Side-chain edits in a minibinder against a MarR family regulator

The target was a MarR family transcriptional regulator from Deinococcaceae, possibly a single domain of the protein. Its site was mostly helical, with some loop residues, and mixed hydrophobic side chains with charged ones.

Target sequence: MAISPPPPHETEETSRFLQAMWQFNRALGQELQPLLQDAHDTDPRSFMLLKTIESGLTYPKVIAQELKLPPTLLSRYLDDLSKRGLLERHIDEQDSRRTRLSLTPAGEALLQATQCTVHTHVARRLARLRPEQLRALNDALHALNSGEEQA

Starting binder, 92 residues: GPAARLITSRMSTLTAKRDAIAAKYSGNAAAYPELMLINMDVVGAQSDYEKLKKKIAEEGEEAEEVQEKVADFVEDVDLIEAAIDKLVAEFN

Backbone model:
């Protein structure tokens, strides 16, 4: 499909959307940082990594590539999580040159507790919206994500 | 003391660098994914900084574990700043 360049105001709307998403995500991160530290002795970065491993990205090289993290920085993050007893390394049964990561029971428990804290905080932010606004937002996000199934 | 001043200075500079690339690139679709990942690293560094400040106040700057964690923090900040420089070089 040939796509004409959008009108200038439509391009401005895309930029405005991206900037609003950036500002919202940054504000959430700033609010969550002390909350996660106080409640769980953890942080948004650790939460992201544990969630990533739980979702099935279990090889450090793949994680570094997917998250565009320097391998040495990721290694330090993973060592910290392992030292805290939250994850384990295993020799990959299919390829002995690789290690596979898994969460420990403590790592799973921390992830669950952190998810509940994040959910509660986000819910408080969403309470600023009228019910019809929240429904429209969720419908819009669903529509934006639905095209991915056809690709 | 000097460790506390060092980590505060490094964290302040890192935050300013992140804010500068956000001002320039947060509306840029091609740069947005990398900017988001860098921001997550900066948020993590902020958390590390807050913990380290508390540890310095409780244990003193001379404690071996404090000195070790200060060195780790500085090294991590160096890596994040390098990632910022890479983004700027890619999209400038």
């Amino acid at each position: 499909m040939a796509i004409s360049p959008p009108p200038p105001h439509e391009t401005e709307e895309t930029s405005r959307f991206l900037q609003a998403m950036w500002q919202f995500n940054r504000a959430l991160g700033q609010e969550l940082q002390p909350l996660l530290q106080d409640a769980h002795d953890t942080d948004p970065r650790s939460f992201m990594l544990l969630k990533t491993i739980e979702s099935g990205l279990t090889y450090p090289k793949v994680i570094a590539q997917e998250l565009k993290l320097p391998p040495t920085l990721l290694s330090r993050y993973l060592d910290d999580l392992s030292k805290r007893g939250l994850l384990e390394r295993h020799i990959d049964e299919q390829d002995s040159r690789r290690t596979r990561l898994s969460l420990t029971p403590a790592g799973e428990a921390l992830l669950q507790a952190t998810q509940c804290t994040v959910h509660t905080h986000v819910a408080r932010r969403l309470a600023r919206l009228r019910p019809e606004q929240l429904r429209a937002l969720n419908d819009a996000l669903h529509a934006l994500n639905s095209g991915e199934e056809q690709a | 003391g000097p460790a506390a001043r060092l980590i505060t200075s490094r964290m302040s500079t890192l935050t300013a660098k992140r804010d500068a690339i956000a001002a320039k690139y947060s509306g840029n679709a091609a740069a947005y994914p990398e900017l988001m990942l860098i921001n997550m690293d900066v948020v993590g560094a902020q958390s590390d900084y807050e913990k380290l400040k508390k540890k310095i106040a409780e244990e003193g700057e001379e404690a071996e574990e404090v000195q070790e964690k200060v060195a780790d923090f500085v090294e991590d900040v160096d890596l994040i700043e390098a990632a910022i420089d890479k983004l700027v070089a890619e999209f400038n």

All structures and binding changes described here were computed, and none was measured in the lab.

In the starting model, residues from the binder's first two helices gathered around target Trp22. The second helix also reached target Pro44, Arg45, Leu67 and Lys68, while the third lay against target Leu73 and Arg76. Each step was made on the running best and compared with it.

The first step combined D19S, E75N and D76S, and the variant was predicted to bind less tightly than the start. Binder Asp19 had formed a salt bridge with target Arg26, and binder Glu75 and Asp76 had both paired with target Arg76. The variant could not be placed reliably. Losing acids opposite arginines was a plausible cause, though no single edit could be blamed. The start remained the running best.

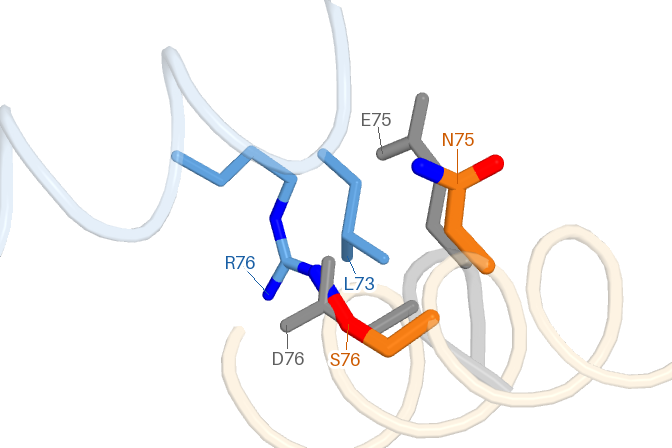
D76S and E75N near target Leu73 and Arg76, with old side chains in gray, new ones in orange and target residues in blue. The close-ups each come from a single predicted structure, whose polar contacts are dashed; a bond that most other predictions lack is treated as absent in the text.

S26G, V43D and A57K together hardly moved predicted binding. Binder Gly26 only grazed target Trp22, where the serine had rested. Binder position 43 traded its contact with target Pro44 for a salt bridge to Arg26 and a backbone hydrogen bond to Gln33, while position 57 had no lasting contact either way. Gains and losses may have cancelled, and the edits were dropped.

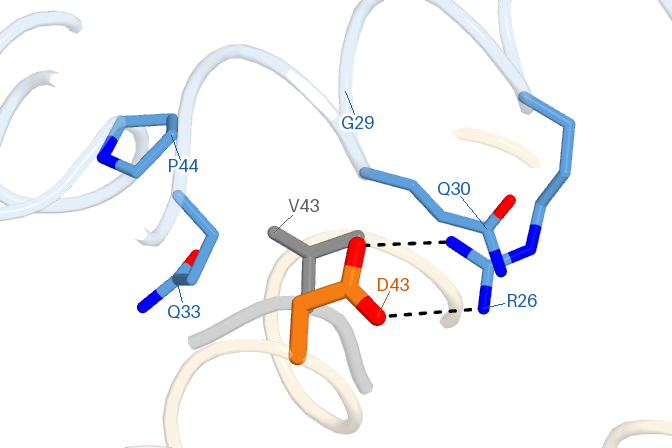
V43D with target Arg26, Gly29, Gln30, Gln33 and Pro44.

Applied to this binder, A29V was predicted to be neutral for binding. Alanine and valine at this second-helix position both just brushed target Leu18, so the extra methyl groups apparently found little to cover. The alanine stayed.

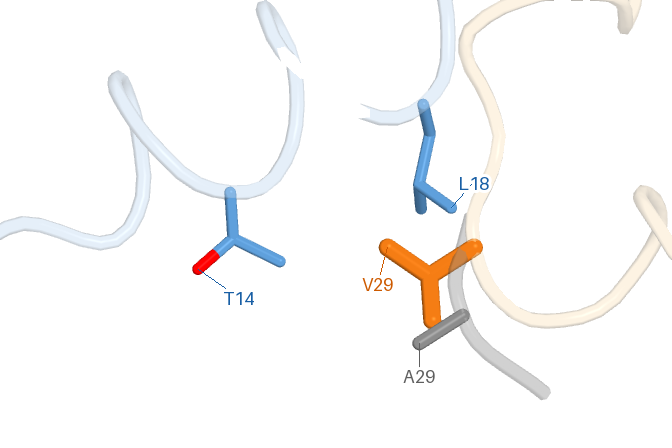
A29V with target Thr14 and Leu18.

L79K came out as affinity-reducing in the prediction. Binder Leu79, on the third helix, had rested against target Leu73, and the lysine variant had no dependable placement. A charged tip probably suited that hydrophobic neighbour poorly, particularly with target Arg76 nearby. The edit was discarded.

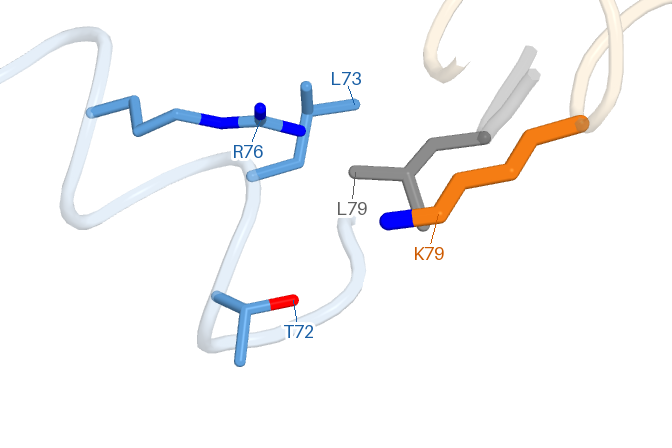
L79K with target Thr72, Leu73 and Arg76.

The binder bearing Y32F outperformed the running best in computed binding. Binder Tyr32, on the second helix, had touched target Leu18 and Trp22 and hydrogen-bonded to the Trp22 backbone. Phenylalanine gave up that bond, kept both neighbours and added target Met21. This suggested that the hydrophobic patch preferred a plain ring, perhaps because burying a hydroxyl cost more than its bond repaid. Y32F was carried forward.

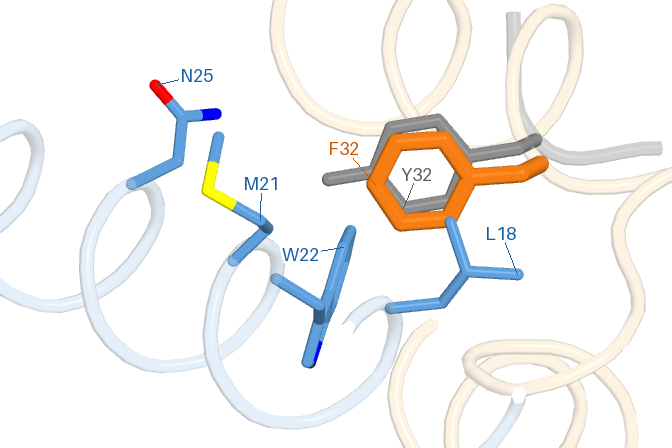
Y32F with target Leu18, Met21, Trp22 and Asn25.

The M40R variant was predicted to bind far more tightly than the running best. In the Y32F design, binder Met40 lay against target Met48. Arginine kept that contact, reached target Leu69 and hydrogen-bonded to the backbone of target Leu67. Its long aliphatic stem can pack much as methionine does, while its tip donates hydrogen bonds to carbonyls. That combination apparently outweighed some lost packing at binder Leu37, Asp76 and Leu79, and M40R was kept.

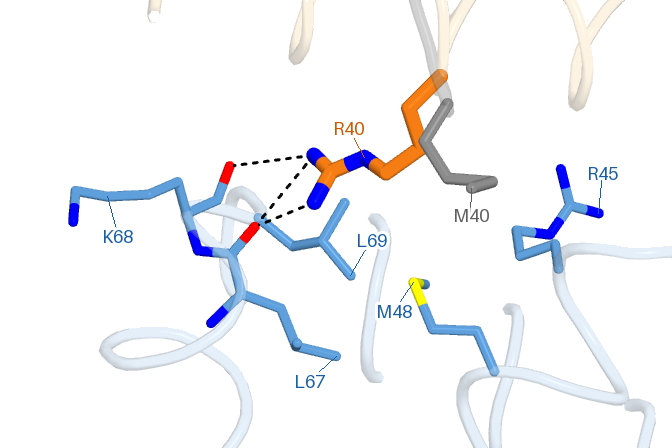
M40R with target Arg45, Met48, Leu67, Lys68 and Leu69.

L79W improved predicted binding to the target. Where the leucine had met target Leu73, the tryptophan lay on target Pro70, and aromatic rings often sit well against proline. New contacts also appeared between binder Val43 and target Gly29, and between binder Lys51 and target Asp43, so a small shift in seating may have contributed. L79W joined Y32F and M40R in the running best.

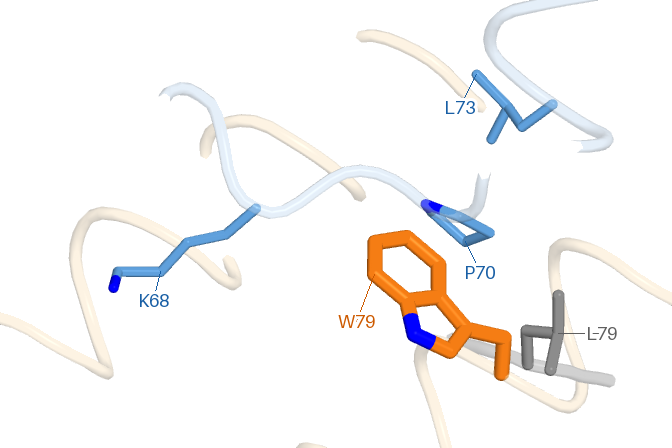
L79W with target Lys68, Pro70 and Leu73.

R40H was computed to be strongly affinity-reducing. Binder Arg40 had by then been hydrogen-bonding to the backbones of target Leu67 and Lys68, and the histidine variant yielded no trustworthy complex. Histidine is shorter and mostly uncharged, so it probably could not span the same gap. The arginine stayed.

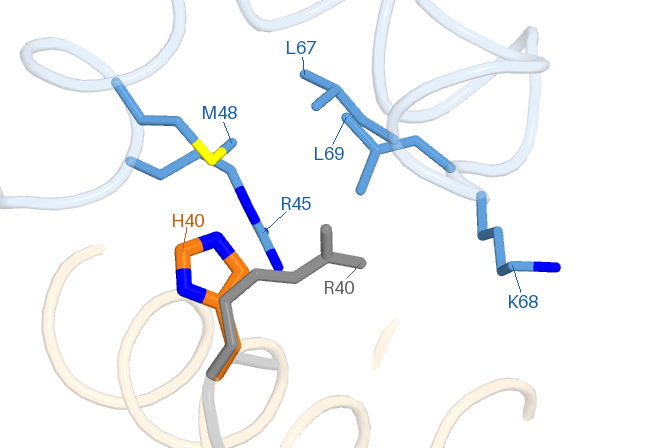
R40H with target Arg45, Met48, Leu67, Lys68 and Leu69.

The binder bearing D76E fell far below the running best in predicted binding. Binder Asp76 had touched target Leu73 and formed a salt bridge with target Arg76, but the variant's position on the target was uncertain. Since glutamate keeps the charge and adds a methylene, the trouble in this background was presumably geometric. The edit was set aside.

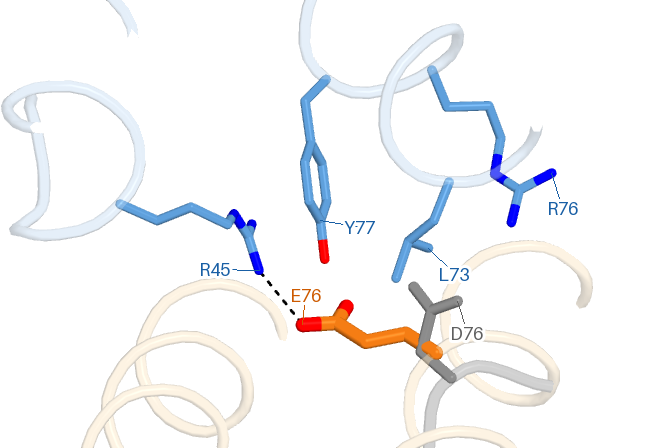
D76E with target Arg45, Leu73, Arg76 and Tyr77.

The variant with S26Y, G27S and D76W was expected to bind much less tightly than the running best. In the binder's loop, Tyr26 kept the contacts with target Gln19 and Trp22, while Ser27 touched target Ser15 without the backbone hydrogen bond that glycine had made. Binder Trp76 met target Pro70, Leu73 and Tyr77, even hydrogen-bonding to the tyrosine, but gave up the salt bridge to target Arg76. Extra packing may not have repaid the lost polar interactions, though the edits could not be separated. None was kept.

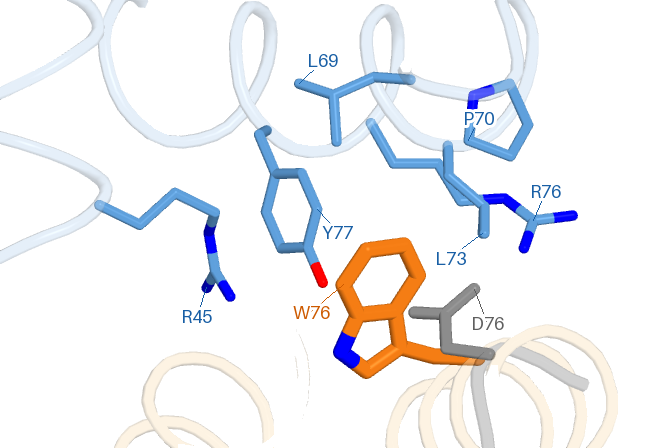
D76W with target Arg45, Leu69, Pro70, Leu73, Arg76 and Tyr77.

A22G left modelled binding about where it was. Binder Ala22, on the first helix, had leaned on target Trp22, which glycine only skimmed, and binder Asp41 picked up a backbone hydrogen bond to target Arg45. The methyl group seemed dispensable, but the running best was unchanged.

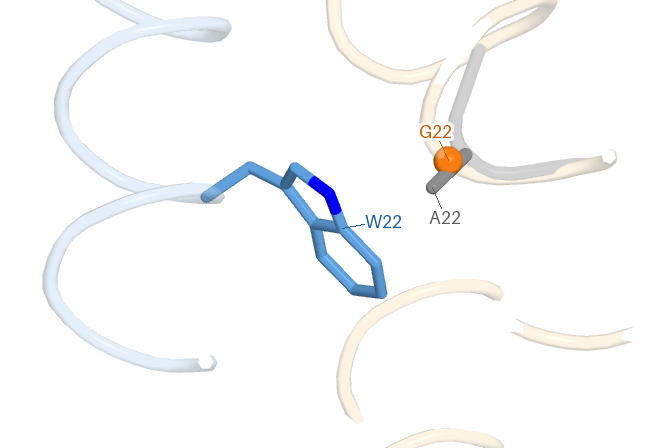
A22G with target Trp22.

Applied together, D19R, S47N and E50T were predicted to be highly detrimental to binding. The original residues had made only glancing contacts: binder Asp19 with target Arg26, binder Ser47 with target Gln33, Asp43 and Pro44, and binder Glu50 with target Gln33. The variant found no convincing arrangement, and those light contacts did not explain so large a drop. Repulsion between the new arginine and target Arg26 was one possibility. All three were dropped.

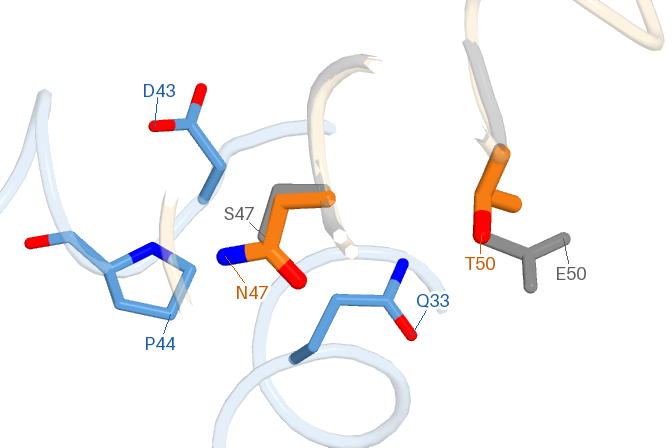
S47N and E50T, with the variant laid onto the earlier design's pose, near target Gln33, Asp43 and Pro44.

L35F was strongly affinity-reducing in the prediction. Binder Leu35 was one of the second-helix residues enclosing target Trp22, and the variant could not be seated with confidence. A larger, stiffer ring may have crowded that cluster. The leucine was retained.

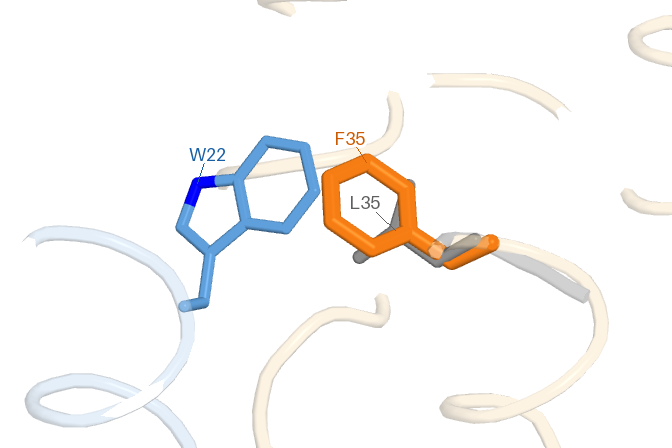
L35F, with the variant laid onto the earlier design's pose, near target Trp22.

The binder bearing D41Y underperformed the running best in computed binding. Binder Asp41 had only brushed target Arg45 and Leu69, whereas tyrosine settled against Leu69 and hydrogen-bonded to the backbone of target Lys68. Binder Val43 lost touch with target Gly29, but other packing was gained, so the contacts gave no clear reason for the decline. The aspartate stayed.

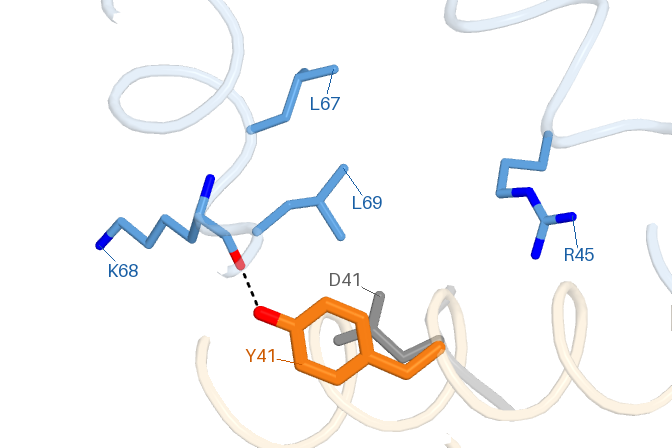
D41Y with target Arg45, Leu67, Lys68 and Leu69.

The variant combining A22G, N39Q and D76E was predicted to bind more tightly than the running best. Binder Gly22 again only skimmed target Trp22. Binder Gln39 kept the asparagine's contact with that tryptophan and extended to target Arg26. Binder Glu76 still touched target Leu73, but its salt bridge went to target Arg45 instead of Arg76. Alone, A22G had been neutral and D76E much worse, so the effect of glutamate evidently depended on its company. N39Q was never tried alone and could not be given the credit. All three were carried forward.

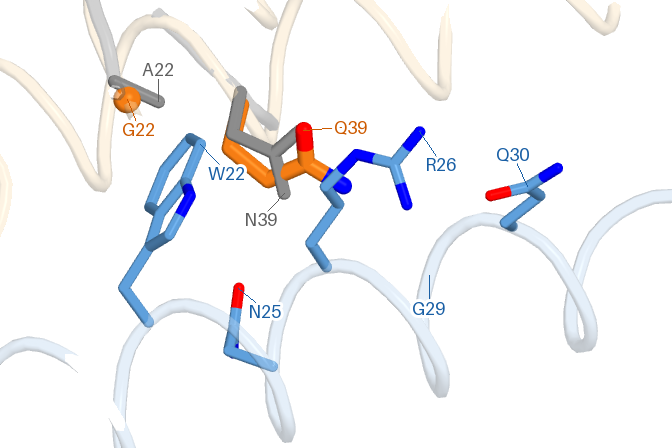
N39Q and A22G with target Trp22, Asn25, Arg26, Gly29 and Gln30.

That design was the best overall, carrying A22G, Y32F, N39Q, M40R, D76E and L79W. Its interface was modelled with confidence, and its predicted binding was far better than the start's.

Final binder: GPAARLITSRMSTLTAKRDAIGAKYSGNAAAFPELMLIQRDVVGAQSDYEKLKKKIAEEGEEAEEVQEKVADFVEEVDWIEAAIDKLVAEFN

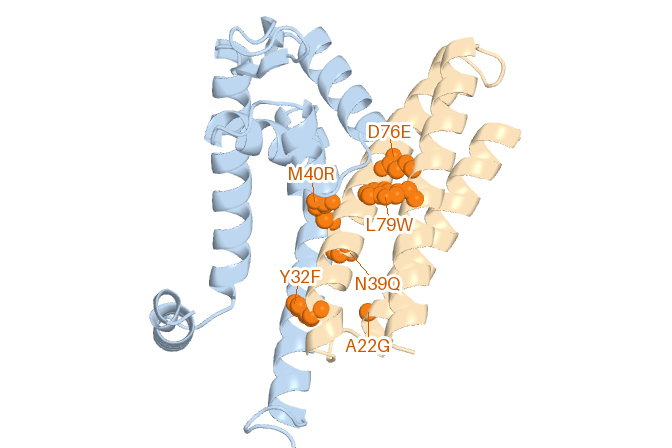
The whole final complex, with the target in pale blue, the binder in pale orange and side chains that differ from the start as orange spheres.

For this target, the predictions favored a close hydrophobic fit around target Trp22, supplied by binder Phe32, Leu35 and Met36, with Gln39 alongside. The largest gain came from arginine at binder position 40, long enough to lie on target Met48 and bond to the backbone of Leu67 and Lys68. Binder position 79 did best with a large aromatic ring against target Pro70. Acids faced the target's arginines: binder Asp19 paired with Arg26, binder Asp48 and Glu76 with Arg45, and binder Asp72 and Glu75 with Arg76.

On the binder, the predictions disfavored histidine at 40, phenylalanine at 35, tyrosine at 41, lysine at 79, and the combinations that removed acids at 19, 75 or 76. Glutamate at 76 was favored only alongside the edits at 22 and 39; without them, aspartate was the better predicted choice.